# Mutating a minibinder against a bacterial AP lyase

The target, a DNA-(apurinic or apyrimidinic site) lyase from Clostridium perfringens, or possibly one domain of it: MEEIEDLGVGFRAKYIIDAIKNVAEDTRNLEEIKSLSDDECHEGLKNFNGVGPKVSDCIMLFSMQKYSAFPVDVWVKRAMQFFYLAPDVSLPKIRAFGRNKFGDLSGFAQQYLFYYARENNIKID

The starting design, a 65-residue minibinder: EIKIRKEKSPYGKTIVIITVELPNGLLVFVYDEDDKKEPGLVFFFAKNEEEADEIVSRYLLFDPQ

Predicted starting complex, target first:
Amino acid sequence: MEEIEDLGVGFRAKYIIDAIKNVAEDTRNLEEIKSLSDDECHEGLKNFNGVGPKVSDCIMLFSMQKYSAFPVDVWVKRAMQFFYLAPDVSLPKIRAFGRNKFGDLSGFAQQYLFYYARENNIKID
Amino acid sequence: EIKIRKEKSPYGKTIVIITVELPNGLLVFVYDEDDKKEPGLVFFFAKNEEEADEIVSRYLLFDPQ
């Protein structure tokens, strides 16, 4: 714990320390979360301090192979509006819109959408 | 054991990567060094350093962070 503070990570030290403590207290916790359904896994990860809906989806998609995950922020919302005429609604509703559209491929769609837009210089305003 | 390193993302950001060794794997924290928005941090679980490097590389490429 003191080593984290000595690394000069600033305000993030508390989130790092809390996450290490939670995993170290029950090392099976992450394995149990990995075994859950995609929706249950998403809710379980949000119990970590500092983990909101987007961060939970990122953990699921990139480290847990939960491919129905659809990480959303304002950028992804704008991309969904541009490419798929998604309605101008809250980020949780954009997530539901995307997951309904792409199903079990939602994570692939999110990765492809961002990568393709960037590589083709598509402006999202 | 705790390791820290920095990488340049595909989009030019300096990314701090902190790897924490656990009995059954690695806990890997990733954040943009210049981003001051709280919490501005994600973490991943990996079985070994090779998997951790692969996860981080995909995350940095496919999420605009």

The site was mostly helical. Target residues I16, A19, I20, F48, V51, I59 and F62 made up a hydrophobic surface, with R12, Y15 and K54 offering polar groups and F114, Y115 and R118 lying on a later helix. The binder met it with four strands, a helix and their loops. Nothing here was measured: all structures and effects on binding were computed.

Mutations always refer to the binder. Each step was made on the working design, the best one up to that point.

Step 1. L22E/D32V/P39I/F62I changed two residues that grazed the target, L22 and D32, and two with firmer contacts. P39 lay against target Y15 and G50, and the binder's F62 against target F62, Q111 and Y115. Predicted binding was weaker. The binder shifted, I39 packed only on target R12, and I62 kept only target F62. Losing the aromatic ring may have mattered, though the movement blurred the cause.

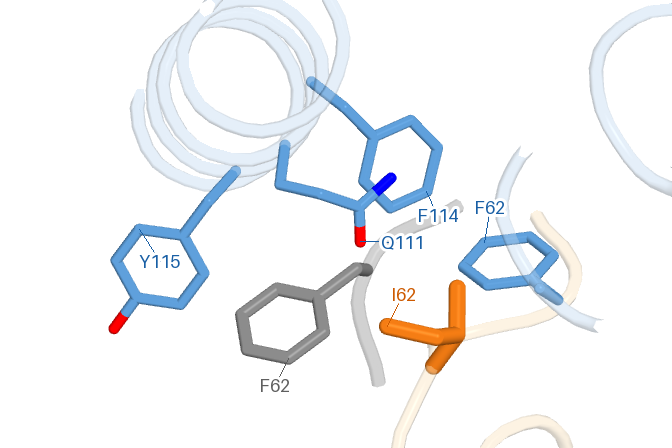
F62I beside target F62, Q111, F114 and Y115, with the old side chain gray, the new one orange and target residues blue. Throughout, dashed lines are the polar contacts of just the one model drawn; only those that persist from model to model count as bonds in the text.

Step 2. In I2H/L41D/D63Y, the outgoing I2 had touched target I4, L41 had rested on target R12, Y15 and I16, and D63 had formed a salt bridge with target K54. Predicted affinity fell. H2 and Y63 stayed against the same partners. D41 gained a salt bridge to target R12 but left Y15 and I16, and neighboring contacts loosened. The new charge pair may have been poor payment for that hydrophobic packing.

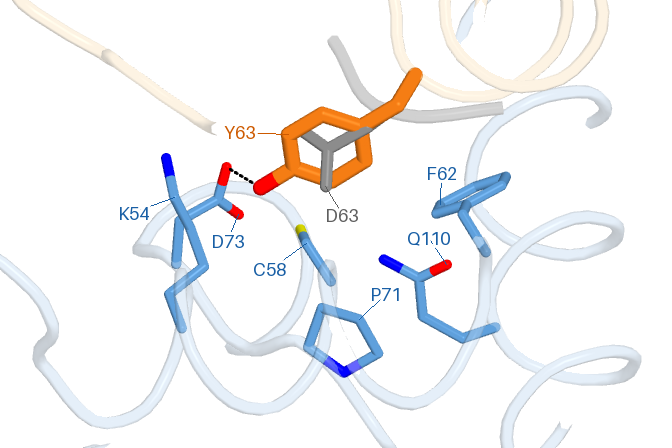
D63Y with target K54, C58, F62, P71, D73 and Q110.

Step 3. P64L replaced a proline near the binder's C-terminus that leaned on target F114. It was predicted to be neutral, and the working design stayed. L64 found no steady partner, suggesting that the proline's contact had been worth little.

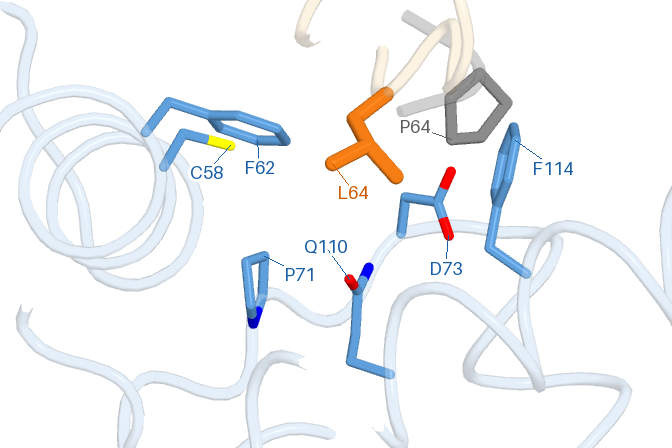
P64L among target C58, F62, P71, D73, Q110 and F114.

Step 4. V20A/L41T/F44R altered three hydrophobic contacts: V20 with target I20, L41 with target R12, Y15 and I16, and F44 with target I59, F62 and S63. The variant was a far poorer predicted binder, and no reliable complex emerged. Shrinking two side chains while putting a charge against a greasy surface could explain that, but the effects could not be separated.

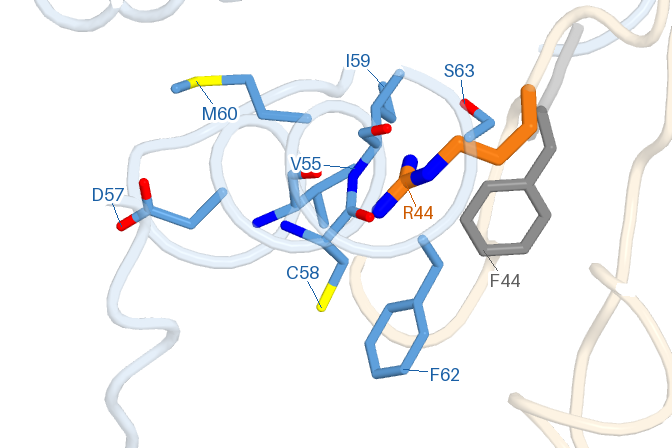
F44R laid onto the earlier design's pose, near target V55, C58, I59, F62 and S63.

Step 5. N24Q/D35F/F43G/R58Q came next. N24 had brushed target T27, D35 had a backbone hydrogen bond with target R12, and R58 bonded to the backbone of target F62. F43, on the fourth strand, sat among target A19, F48, V51 and I59. Predicted affinity dropped sharply, leaving the binder's placement uncertain. F43G was a natural suspect, since glycine would leave that hydrophobic pocket empty and tends to destabilize strands.

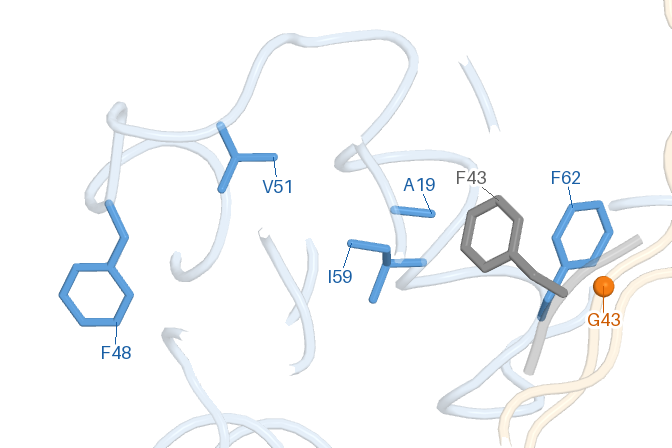
F43G with target A19, F48, V51, I59 and F62.

Step 6. K37I/E38R/I55L included a charge reversal. E38 had paired with target K14, hydrogen-bonded to Y15 and packed on F11 and Y15. K37 skimmed target F11 and R12, while I55 touched target F62 and S63. Predicted binding was essentially unchanged, and the mutations were not kept. R38 made a backbone hydrogen bond with target R12 but came near the like-charged K54, and L55 held only target S63. The original salt bridge seemed dispensable, perhaps because the loop could rearrange.

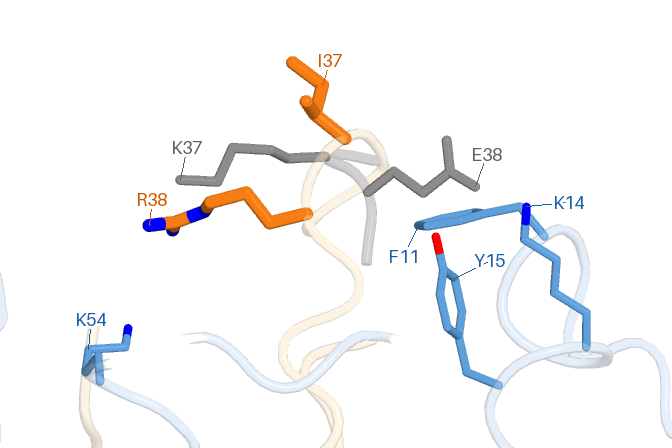
E38R and K37I near target F11, K14, Y15 and K54.

Step 7. L27W/F43H/F62Q enlarged the leucine on target I20 and made two phenylalanines more polar, one in the pocket by target F48 and one against target F62, Q111 and Y115. The combination was expected to hurt badly. With no dependable model of the complex, the cost of burying polar groups was only a plausible explanation, as was crowding by the tryptophan.

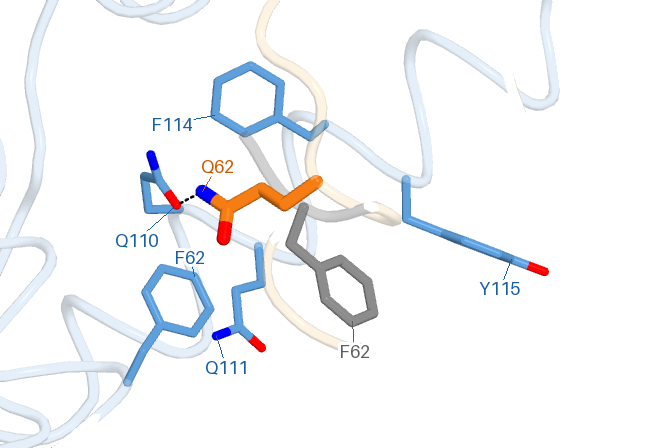
F62Q beside target F62, Q110, Q111, F114 and Y115.

Step 8. P64N put a small polar residue in place of the proline on target F114. Predicted affinity held level, so the proline remained. N64 lay against target K54 instead, and the binder's F45 gained a backbone hydrogen bond with target S63. With leucine also tolerated, this position appeared undemanding.

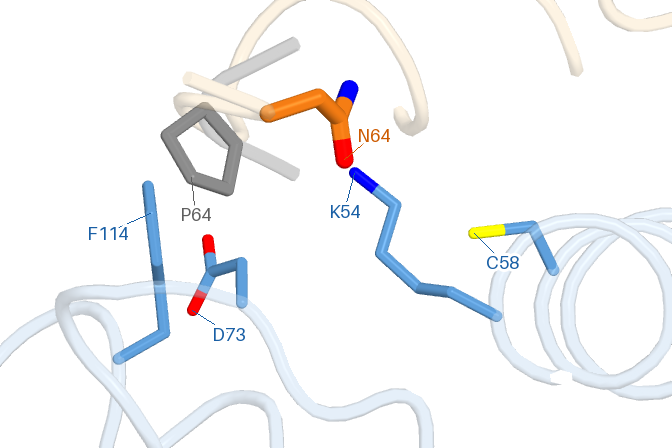
P64N with target K54, C58, D73 and F114.

Step 9. D32Y swapped a third-strand aspartate that only just reached target R12. The mutation was predicted to be neutral and was set aside. Y32 made equally faint contact, so the ring apparently had nothing to pack against.

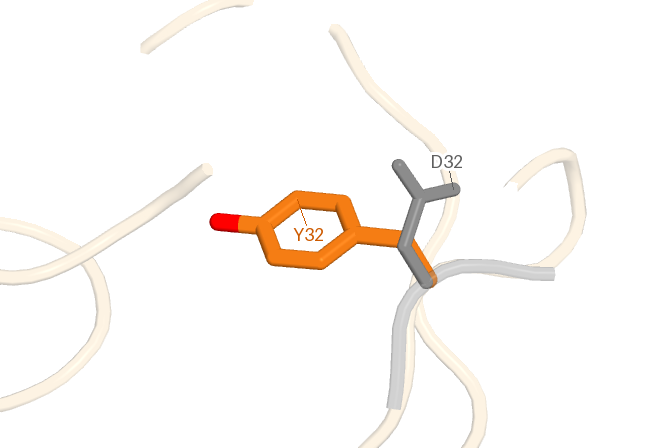
D32Y, with no target residue close enough to be drawn.

Step 10. Y11F/E38D/L61D removed a hydroxyl from the residue on target R118, shortened the glutamate that reached target F11, K14 and Y15, and charged the position on target Y115. This was a poorer predicted binder. F11 of the binder kept target R118, D38 had only a backbone hydrogen bond with target R12, and D61 lost steady contact. Step 6 had survived similar losses at position 38, which pointed tentatively to L61D, a short acid being ill suited to covering an aromatic ring.

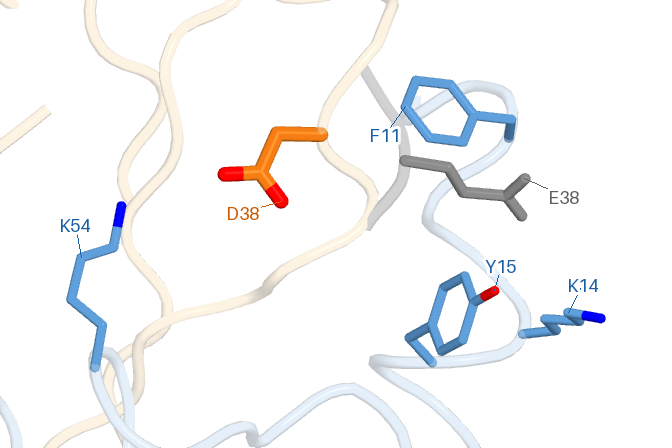
E38D near target F11, K14, Y15 and K54.

Step 11. D35V/E38R/F43A changed the aspartate whose backbone bond involved target R12, the glutamate paired with target K14, and the phenylalanine packed on target A19, F48, V51 and I59. Predicted binding was much weaker, and the binder could not be placed with confidence. E38R had been tolerated in step 6, so an underfilled pocket seemed the likelier problem, although D35V could have contributed.

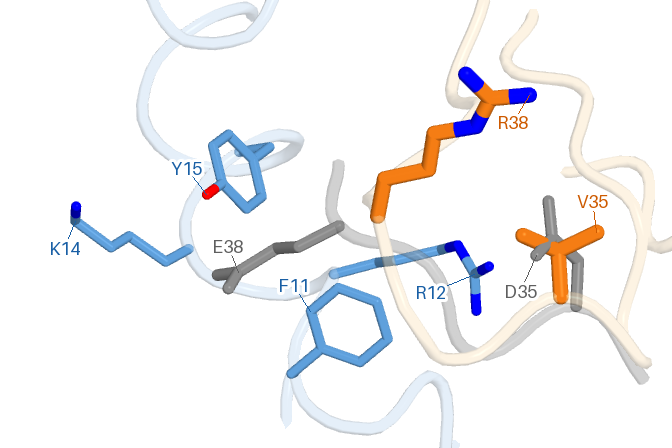
E38R and D35V with target F11, R12, K14 and Y15.

Step 12. D63H, on its own, replaced the aspartate salt-bridged to target K54. Predicted affinity rose, and this became the working design. H63 hydrogen-bonded to target K54 and packed on K54, C58, F62 and P71, while the binder's P64 picked up target W75. Histidine probably suited the spot by keeping a polar link and adding a flat ring. Tyrosine had packed only on the lysine in step 2, albeit alongside other mutations, so a ring alone might not suffice.

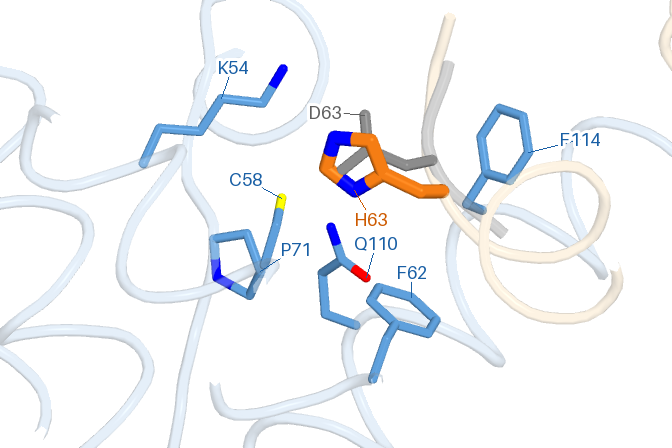
D63H among target K54, C58, F62, P71, Q110 and F114.

Step 13. F29L/L41D/F43H/I55V reached across the interface. F29 had covered target I16, A19 and I20, L41 lay on target R12, Y15 and I16, F43 filled its pocket, and I55 met target F62 and S63. The set was predicted to be strongly deleterious and gave no trustworthy binding mode. Every replacement was smaller or more polar, which probably stripped away too much hydrophobic packing.

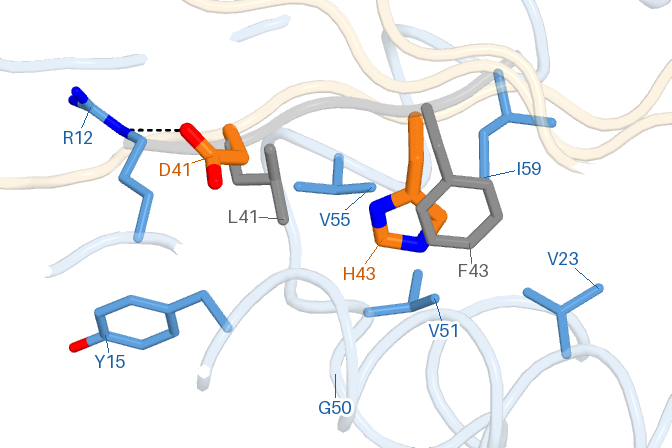
F43H and L41D with target R12, Y15, V23, G50, V51, V55 and I59.

Step 14. Y11W enlarged a loop aromatic that by then rested on target F114 and R118. It was expected neither to help nor to hurt, and was not adopted. W11 added packing on target Y115 and a backbone hydrogen bond with R118. The contacts did not explain why this brought no gain.

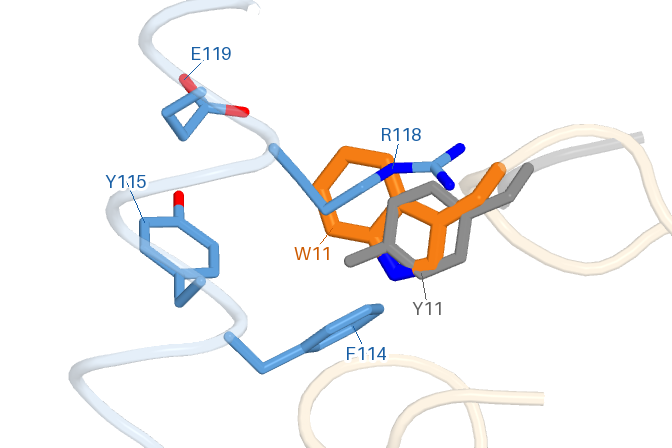
Y11W beside target F114, Y115, R118 and E119.

Step 15. L61R placed a positive charge on the binder's helix, where leucine had touched target Y115. Predicted binding stayed about the same, as did the working design. R61 still packed on that tyrosine. Arginine's long side chain can lie along an aromatic ring, which may be why it held a contact that aspartate had lost.

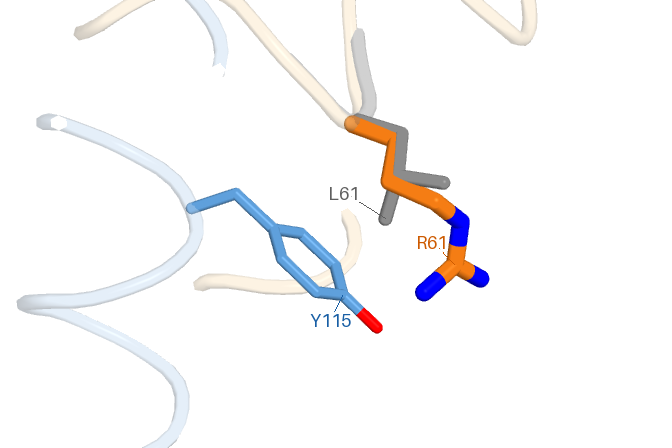
L61R against target Y115.

Step 16. L27E/E38P/F44P introduced an acid and two prolines. L27 had packed on target I20 and V23, E38 had contacted target F11 and Y15, and F44 had lain on target I59, F62 and S63. Predicted affinity fell steeply, with no credible docked structure. Proline within a strand disrupts backbone hydrogen bonding, and glutamate is a poor match for aliphatic neighbors, so either could have been responsible.

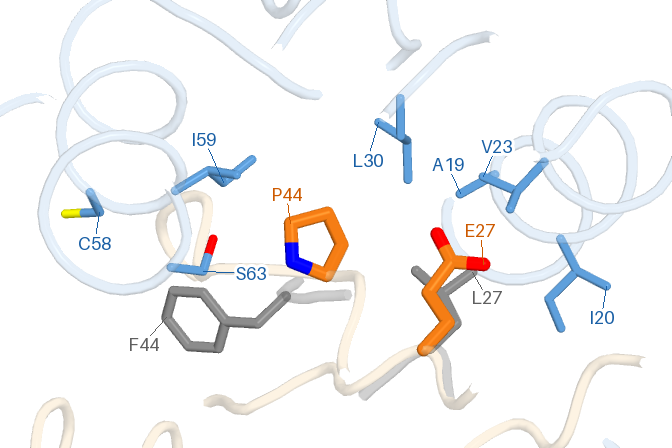
L27E and F44P laid onto the earlier design's pose, near target A19, I20, V23, L30, C58, I59 and S63.

Step 17. I4Y/L27M/P39L changed the binder's I4, on target L7, along with L27, on target I20 and V23, and P39, on target Y15 and G50. The result was a better predicted binder and was carried forward. Y4 stayed on target L7, M27 also reached target A19, and L39 added packing on target F11 and R12. Broader nonpolar coverage was a reasonable explanation, but no one mutation could be credited.

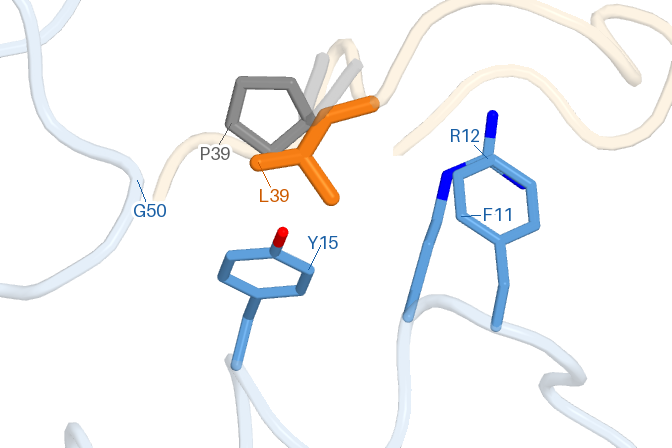
P39L with target F11, R12, Y15 and G50.

Step 18. V42A/F43M/Y59Q trimmed the valine on target V55 and replaced two aromatics, the pocket-filling F43 and Y59, which touched target C58 and F62. Predicted binding was far weaker. A42 scarcely reached target V55, M43 kept target F48 and I59 but lost A19 and V51, and Q59 held only target F62. Even a sizeable hydrophobic replacement seemed unable to fill the pocket as phenylalanine had, though all three mutations thinned the packing.

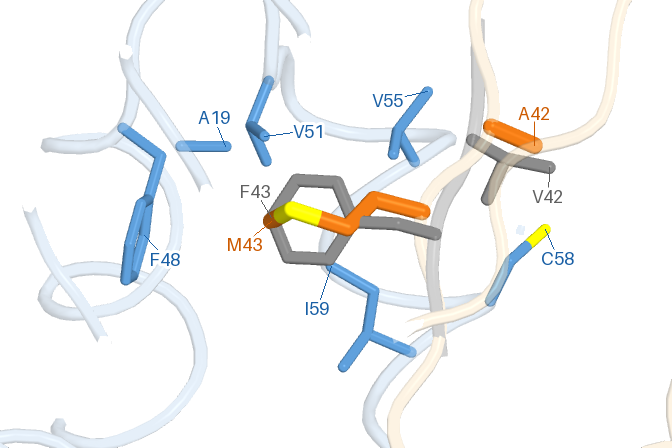
F43M and V42A among target A19, F48, V51, V55, C58 and I59.

Step 19. E1S/L22A/E38P/L39P included a return to the original proline at 39, where leucine had covered target F11, R12, Y15 and G50. E1 had no steady partner, L22 touched target V23, and E38 had a backbone hydrogen bond with target R12. Together the mutations were predicted to be beneficial, and they were kept. S1 remained free and A22 only grazed target V23. P38 packed on target F11 and P39 on Y15 and G50, while the binder's P23 gained target A24 and T27. Adjacent prolines may have stiffened the loop, or the smaller A22 may have let its own loop settle closer.

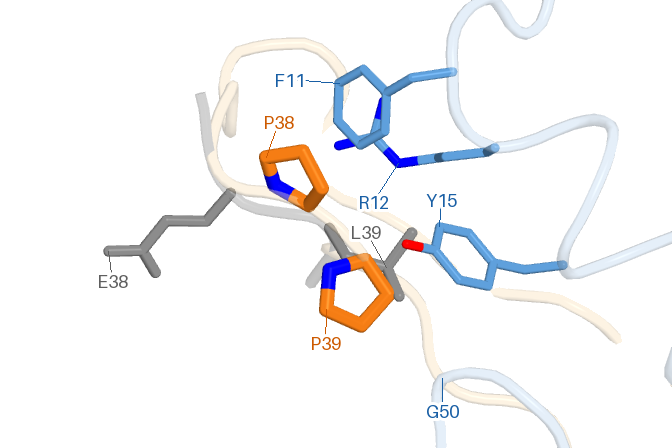
L39P and E38P near target F11, R12, Y15 and G50.

The design from step 19 was the best overall, a far better predicted binder than the start, with a confidently modelled interface. It carried E1S/I4Y/L22A/L27M/E38P/D63H.

Its sequence: SIKYRKEKSPYGKTIVIITVEAPNGLMVFVYDEDDKKPPGLVFFFAKNEEEADEIVSRYLLFHPQ

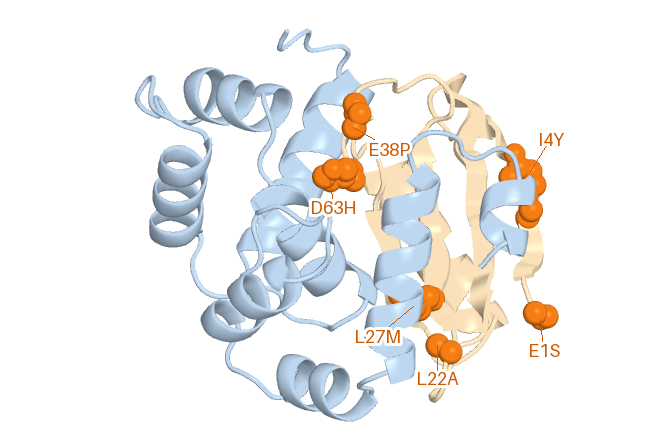
The final complex, with the target pale blue, the binder pale orange and side chains that differ from the start as orange spheres.

Against this target, the predictions favor an intact hydrophobic center. That means phenylalanine at binder position 43, in the pocket formed by target A19, F48, V51 and I59, and at 44, on target I59 and F62. Around them belong leucine at 41, aromatics at 29, 59 and 62, and a nonpolar residue such as methionine at 27. Every variant that replaced F43 or F44 was a much poorer predicted binder, although each carried other mutations too.

The one isolated gain came from histidine at 63, which combined a hydrogen bond to target K54 with packing on C58, F62 and P71. The binder's loop around 35 to 41 was favored with backbone hydrogen bonds to target R12 and nonpolar contact with F11 and Y15, and it did not need a salt bridge to K14. Binder positions 11, 32, 61 and 64 accepted single substitutions without predicted benefit. The predictions argue against shrinking the central side chains, putting charged or polar groups on the hydrophobic surface, and placing glycine or proline in the fourth strand.